# Side-chain substitutions in a nanobody directed at a TnsA endonuclease domain

The surface covered by the nanobody combined a hydrophobic patch, formed by strands and an adjoining helix, with a border of charged and polar side chains. A further helix offered exposed methionine and leucine. This surface belonged to the target, a TnsA endonuclease N-terminal domain-containing protein from Rhodobacterales.

Target sequence: MKDNLIYRGPEPSHATRVPARRSKGSLRGSMVAMLPGFGRPRIIHFESALEYAFLCLMLVREDVHYIREQPPAISYVGTDGRPARHVFDFLVTRTDGERVAVAIKPMQRALKLNFASELEAVSAAVSKSFADRVLLVTDQHIDRVAASEAARKLAWSRPSLVEVTA

Starting nanobody sequence: QWQLVESGGGLVQAGGSLRLSCTASGFTISTYAVGWYRQTAGNEREWVAFIGISGNTHYADSVKGRFTISRDNAKNTVYLQMNSLKPEDTAVYYCAAFNLRDLRYSWGQGTPVTVSS

Predicted complex (target, then binder):
């Protein structure tokens, strides 16, 4: 059957996830991505349009080696003095070996929750074996036009399905 | 080498005005989100104002209505217009550009502002 293409599905996501409560109206999805650190195309989950925009911007870069969504949780002492756990949205490994733990949050939400202060407490608990830096990325840090162009570039060069669940 | 340089700080009477500048060299500031921060001796830096890539602005509650952040792309400069200054606005003011390409903030050296009563 030389006319049949053998499709080998992408590698399943490597996300480590603490079970999250169901959220009505949350925009979620998956995409097939390829990076130098992947052995073959891999499914990456995203849980918001902002996370998707960030992913697209990272995936078109030549200096990103690996991305892990929902990496292992970090235990820390919260700003209220109580034990807590935090799961970053992404852990990005650059081609120079630097690892950046990224939290994604809309600016208005981050201000409302005083999230920058909480993330400082998390950052103090992050070991160098986990990440070299911690970064907060908001919608105000992302060029929407550039993100849209990156998404189109990925869809053209890799006409794999992008699955969005509502 | 790319750099951020703050200027425009100085001594001013309470109720006065001052305009700080954050000028970029070696890169185009309009492609970056930029924030102003301030720090008094013995304290952590406090966020003051922020201008996103799209030009949207955000302010800390302590400066809303008194401070305005703006960008002049032709001069490769972000401004902080500070009006109705109070002695508690006394600090060293820093700008920082968020570089998504490098996944880091780049900071200027700071410009001191003193507001006398």

All structures and binding effects described here were predicted by computation, not measured. Residues were numbered sequentially along each chain, without an antibody numbering scheme.

In the starting model, the binder's CDR2 lay against target M107 and Q140 through D143. CDR3 covered target M58, V100 and L135 and formed hydrogen bonds with target R61, R94 and R133. Each round compared a variant with the reference, meaning the best design up to that point.

## Round 1: I53K

I53K, in CDR2, increased predicted affinity. The isoleucine had rested against target H141, I142 and D143, with a main-chain hydrogen bond to Q140. Lysine exchanged these contacts for a salt bridge to D143. Elsewhere, binder E44 gained packing against target E120, while binder A33 lost target H141 and binder L100 lost target F54 and M58. Pairing with the acidic loop residue apparently outweighed the losses, and K53 was carried forward.

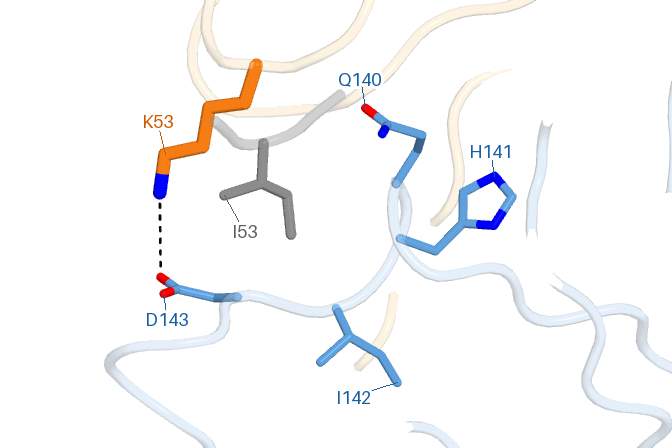
I53K is shown with the old side chain in gray, the new one in orange, and target Q140, H141, I142 and D143 in blue. Each close-up shows one of several predicted models, with close polar atoms joined by dashes; a bond that most other predictions lack is treated as absent in the text.

## Round 2: F98L

The CDR3 substitution F98L gave a far better predicted binder. Phenylalanine had touched target L135, V137 and H141, and leucine retained L135 and H141. Binder L103 gained contact with target V100, and binder R104 no longer lay near the like charge of target R94. A smaller, nonaromatic side chain may have let CDR3 settle more comfortably on the hydrophobic strands. This variant became the reference.

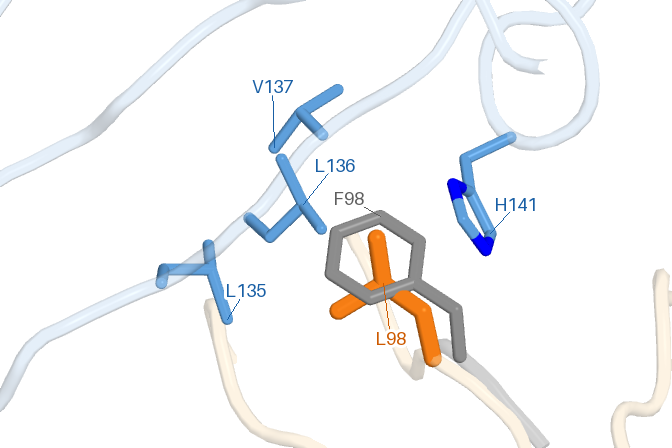
F98L is shown beside target L135, L136, V137 and H141.

## Round 3: R101D

R101D, also in CDR3, left predicted affinity essentially unchanged. Both residues used their backbone to hydrogen-bond with target R61. Aspartate removed a positive charge from the vicinity of that arginine without evident benefit, suggesting that the backbone mattered more here than the charge. The reference kept R101.

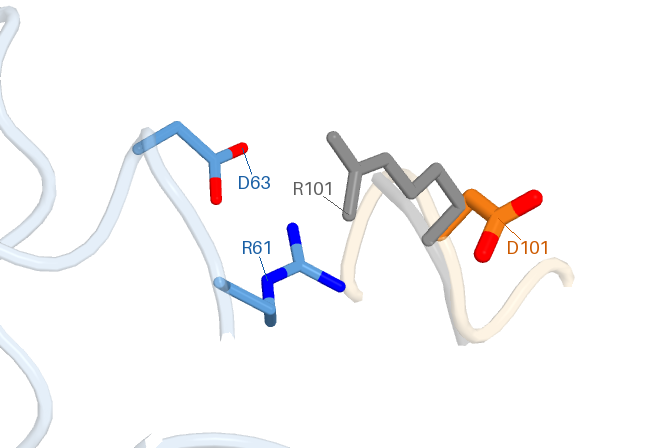
R101D appears with target R61 and D63.

## Round 4: H58F

H58F, in CDR2, was predicted to be helpful. Histidine had contacted M107, Q108 and L111 on a target helix. Phenylalanine preserved these contacts and also reached target Q140, while binder framework residue R45 gained packing against target E120. The larger, less polar ring probably suited the exposed methionine and leucine. F58 joined K53 and L98 in the reference.

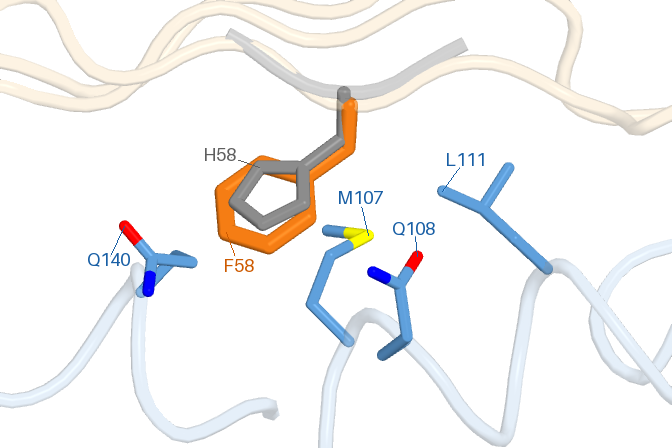
H58F is drawn with target M107, Q108, L111 and Q140.

## Round 5: Y59I

At the next CDR2 position, Y59I was expected neither to help nor to hurt. Tyrosine and isoleucine each only grazed target L111, so there was presumably little interaction to gain or lose. The substitution was not kept.

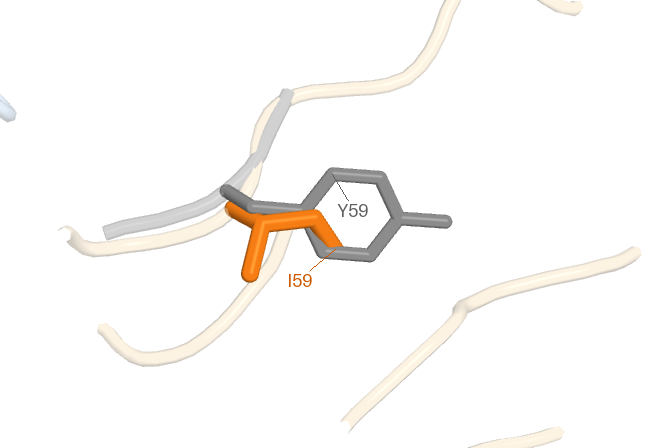
Y59I is shown with no target residue near enough to be drawn.

## Round 6: R104Y

Predicted affinity stayed about level with R104Y in CDR3. Arginine had formed a salt bridge with target E98 while lying against the similarly charged target R133. Tyrosine kept the packing on R133 but had neither the attraction nor the repulsion, and the two changes may have offset each other. R104 remained in the reference.

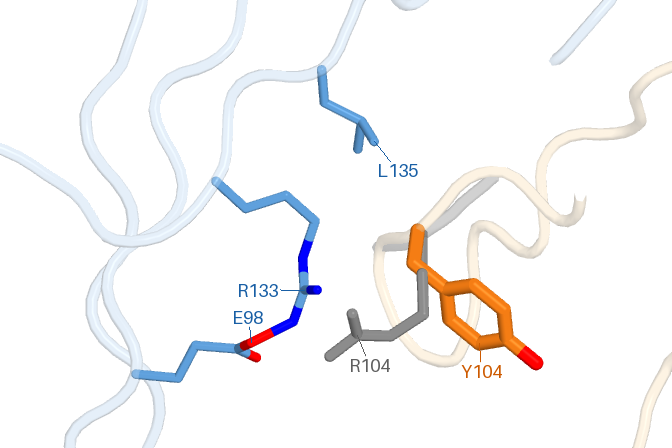
R104Y is shown near target E98, R133 and L135.

## Round 7: Y105L

Y105L, at the end of CDR3, was predicted to be harmless but offered no advantage. Tyrosine had leaned on target L135 and hydrogen-bonded to the backbone of target L136. Leucine lacked that bond and only brushed L135, although binder L103 gained contact with target V92. Either the tyrosine contacts contributed little or the new packing compensated for them. Y105 was retained.

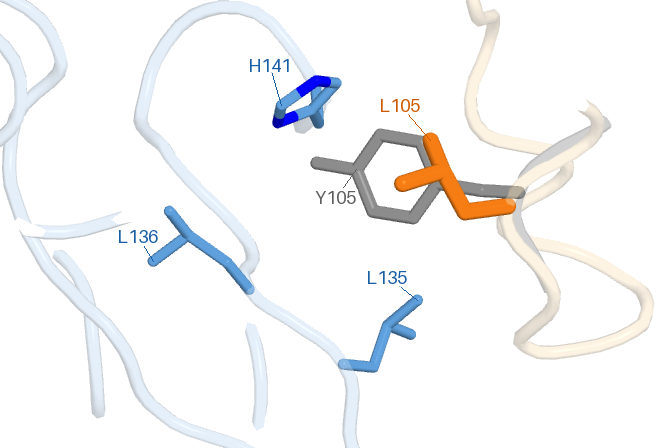
Y105L appears alongside target L135, L136 and H141.

## Round 8: R101K

R101K produced a comparable predicted binder. Lysine preserved both the positive charge and the backbone hydrogen bond to target R61. As with aspartate, the result was consistent with a contact that depended little on the side chain, and the reference was unchanged.

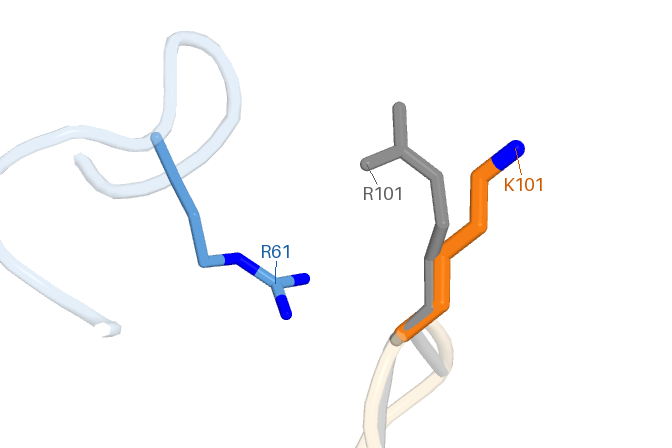
R101K is drawn next to target R61.

## Round 9: L103D

Predicted affinity decreased with L103D in CDR3. Leucine had nestled among target M58, R94, V100 and L135. Aspartate kept the backbone hydrogen bond to target R133 but replaced the packing with salt bridges to target R61 and R94. These pairs probably could not repay the lost hydrophobic contact and the cost of drawing a carboxylate out of water. The reference kept L103.

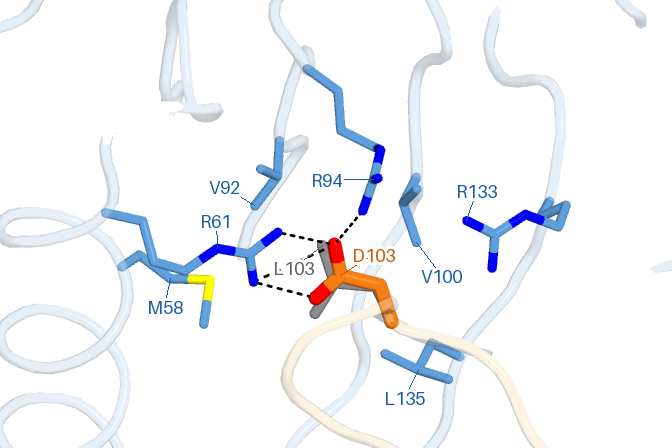
L103D is shown among target M58, R61, V92, R94, V100, R133 and L135.

## Round 10: L98F

L98F, which restored the starting residue, gave a far poorer predicted binder. Both side chains contacted target L135, V137 and H141 in these models, so their immediate partners did not explain the difference. However, binder L103 lost its packing against target R94 and V100, and binder R45 lost its packing against target E120. Together with round 2, this suggested that the rigid ring disturbed the seating of other residues. L98 stayed.

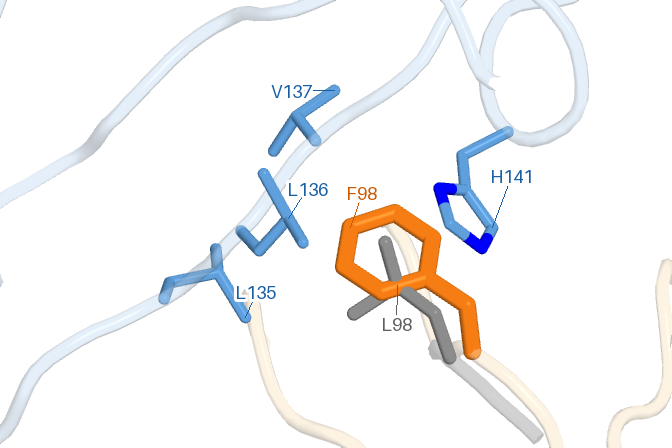
L98F is pictured with target L135, L136, V137 and H141.

## Round 11: R104G

R104G was expected to hurt binding. Glycine gave up the salt bridge to target E98 and made only marginal contact with target R133 and L135. The bridge between binder K53 and target D143 also disappeared. Because tyrosine had been tolerated without the E98 bridge, the likelier causes were lost packing on R133, a more flexible loop or the change at K53. The variant was set aside.

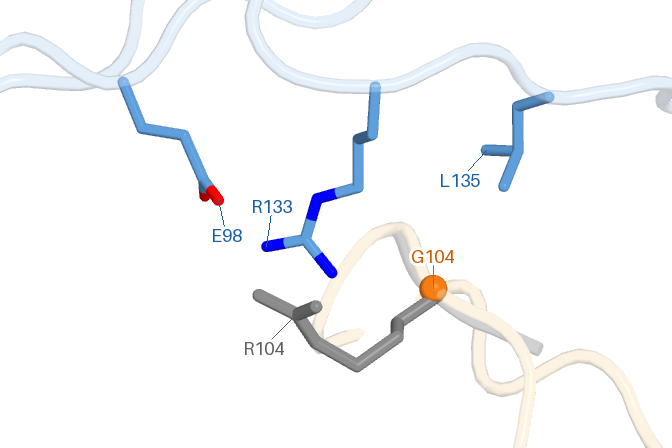
R104G appears with target E98, R133 and L135.

## Round 12: F58I

F58I, in CDR2, was predicted to be harmful. Isoleucine still touched target M107 and L111 but no longer reached Q108 or Q140, and packing between binder R45 and target E120 was lost. Since phenylalanine had also outperformed histidine, the position seemed to favor a side chain that was both broad and nonpolar. F58 was retained.

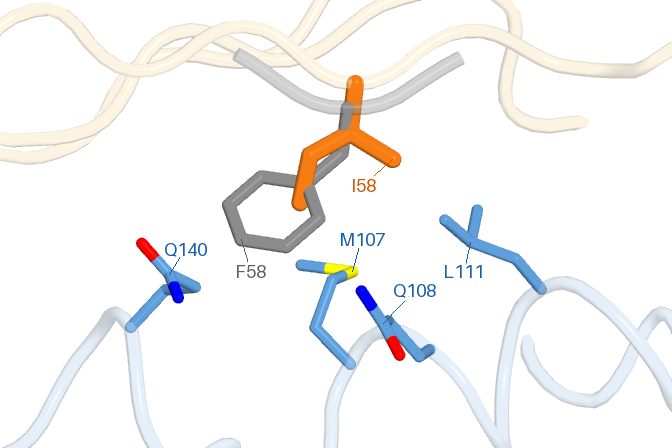
F58I is shown beside target M107, Q108, L111 and Q140.

## Round 13: L103V

With L103V, predicted affinity decreased sharply. The variant could not be placed reliably on the target, so no contacts could be assigned to the valine. Being shorter and branched closer to the backbone, it may have failed to fill the space that leucine occupied among target M58, R94, V100 and L135, but this remained conjecture. The substitution was discarded.

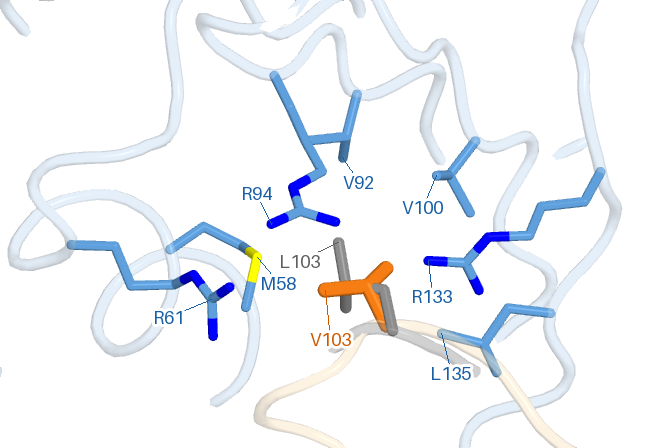
L103V is drawn with target M58, R61, V92, R94, V100, R133 and L135.

## Round 14: L98M

L98M made no appreciable difference to predicted affinity. Methionine met target L135, V137 and H141, just as leucine had. Its flexible, nonpolar chain could presumably adapt to a space that accommodated phenylalanine poorly. The reference kept leucine.

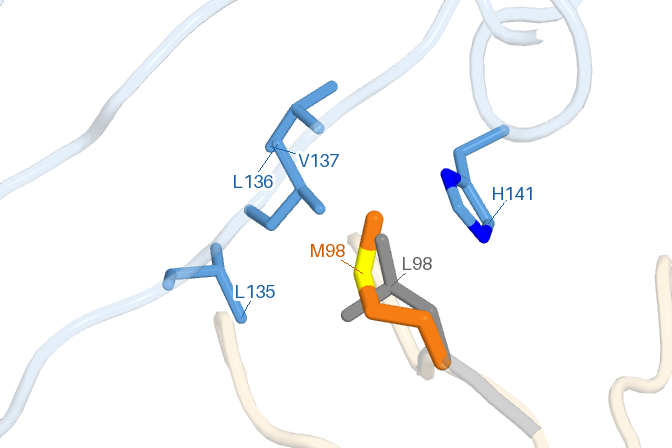
L98M is shown near target L135, L136, V137 and H141.

## Round 15: R101T

R101T was predicted to be neutral. The backbone hydrogen bond to target R61 persisted with threonine, as it had with aspartate and lysine, again pointing to a role played mainly by the main chain. The substitution was not carried forward.

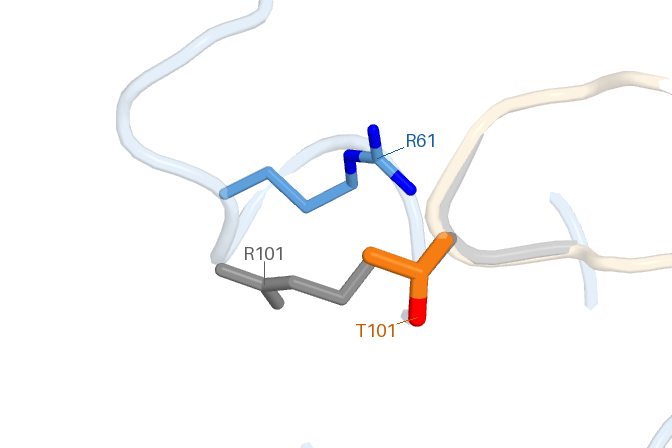
R101T appears beside target R61.

## I53K+H58F+F98L

The best design overall carried I53K+H58F+F98L. It was a far better predicted binder than the starting nanobody, and its interface was modelled with confidence.

Final sequence: QWQLVESGGGLVQAGGSLRLSCTASGFTISTYAVGWYRQTAGNEREWVAFIGKSGNTFYADSVKGRFTISRDNAKNTVYLQMNSLKPEDTAVYYCAALNLRDLRYSWGQGTPVTVSS

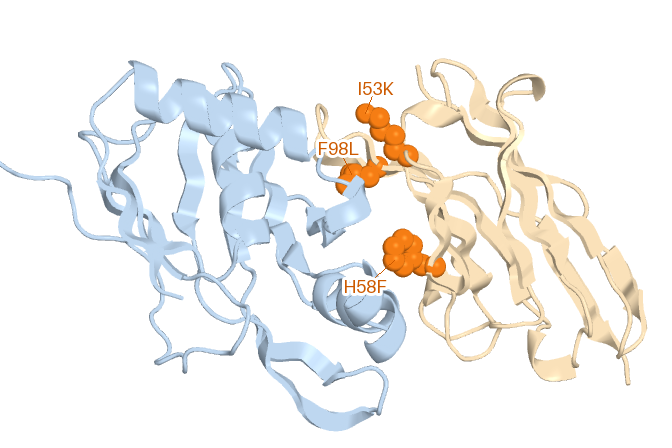
The whole final complex is shown with the target in pale blue, the binder in pale orange and the I53K+H58F+F98L side chains as orange spheres.

## What the predictions favored for this target

The predictions favored closely fitted, nonaromatic hydrophobic side chains where CDR3 met the target's strands. Binder position 103 did best with leucine against target M58, V100 and L135, and position 98 with leucine or methionine against target L135, V137 and H141. In CDR2, the preferred residues were phenylalanine at 58, spanning the target's M107 helix and Q140, and lysine at 53, opposite target D143.

Binder position 104 appeared to need a side chain large enough to lie against target R133, with arginine or tyrosine serving about equally. Positions 59, 101 and 105 tolerated the replacements tried. Binder E44, R45, W47, F50, N56, L100 and D102 also contacted the target in the final model, but their contributions were not tested.

The predictions argued most strongly against phenylalanine at binder position 98 and valine at 103. They also disfavored glycine at 104, isoleucine at 58 and aspartate at 103, where even new salt bridges were a poor substitute for hydrophobic fit.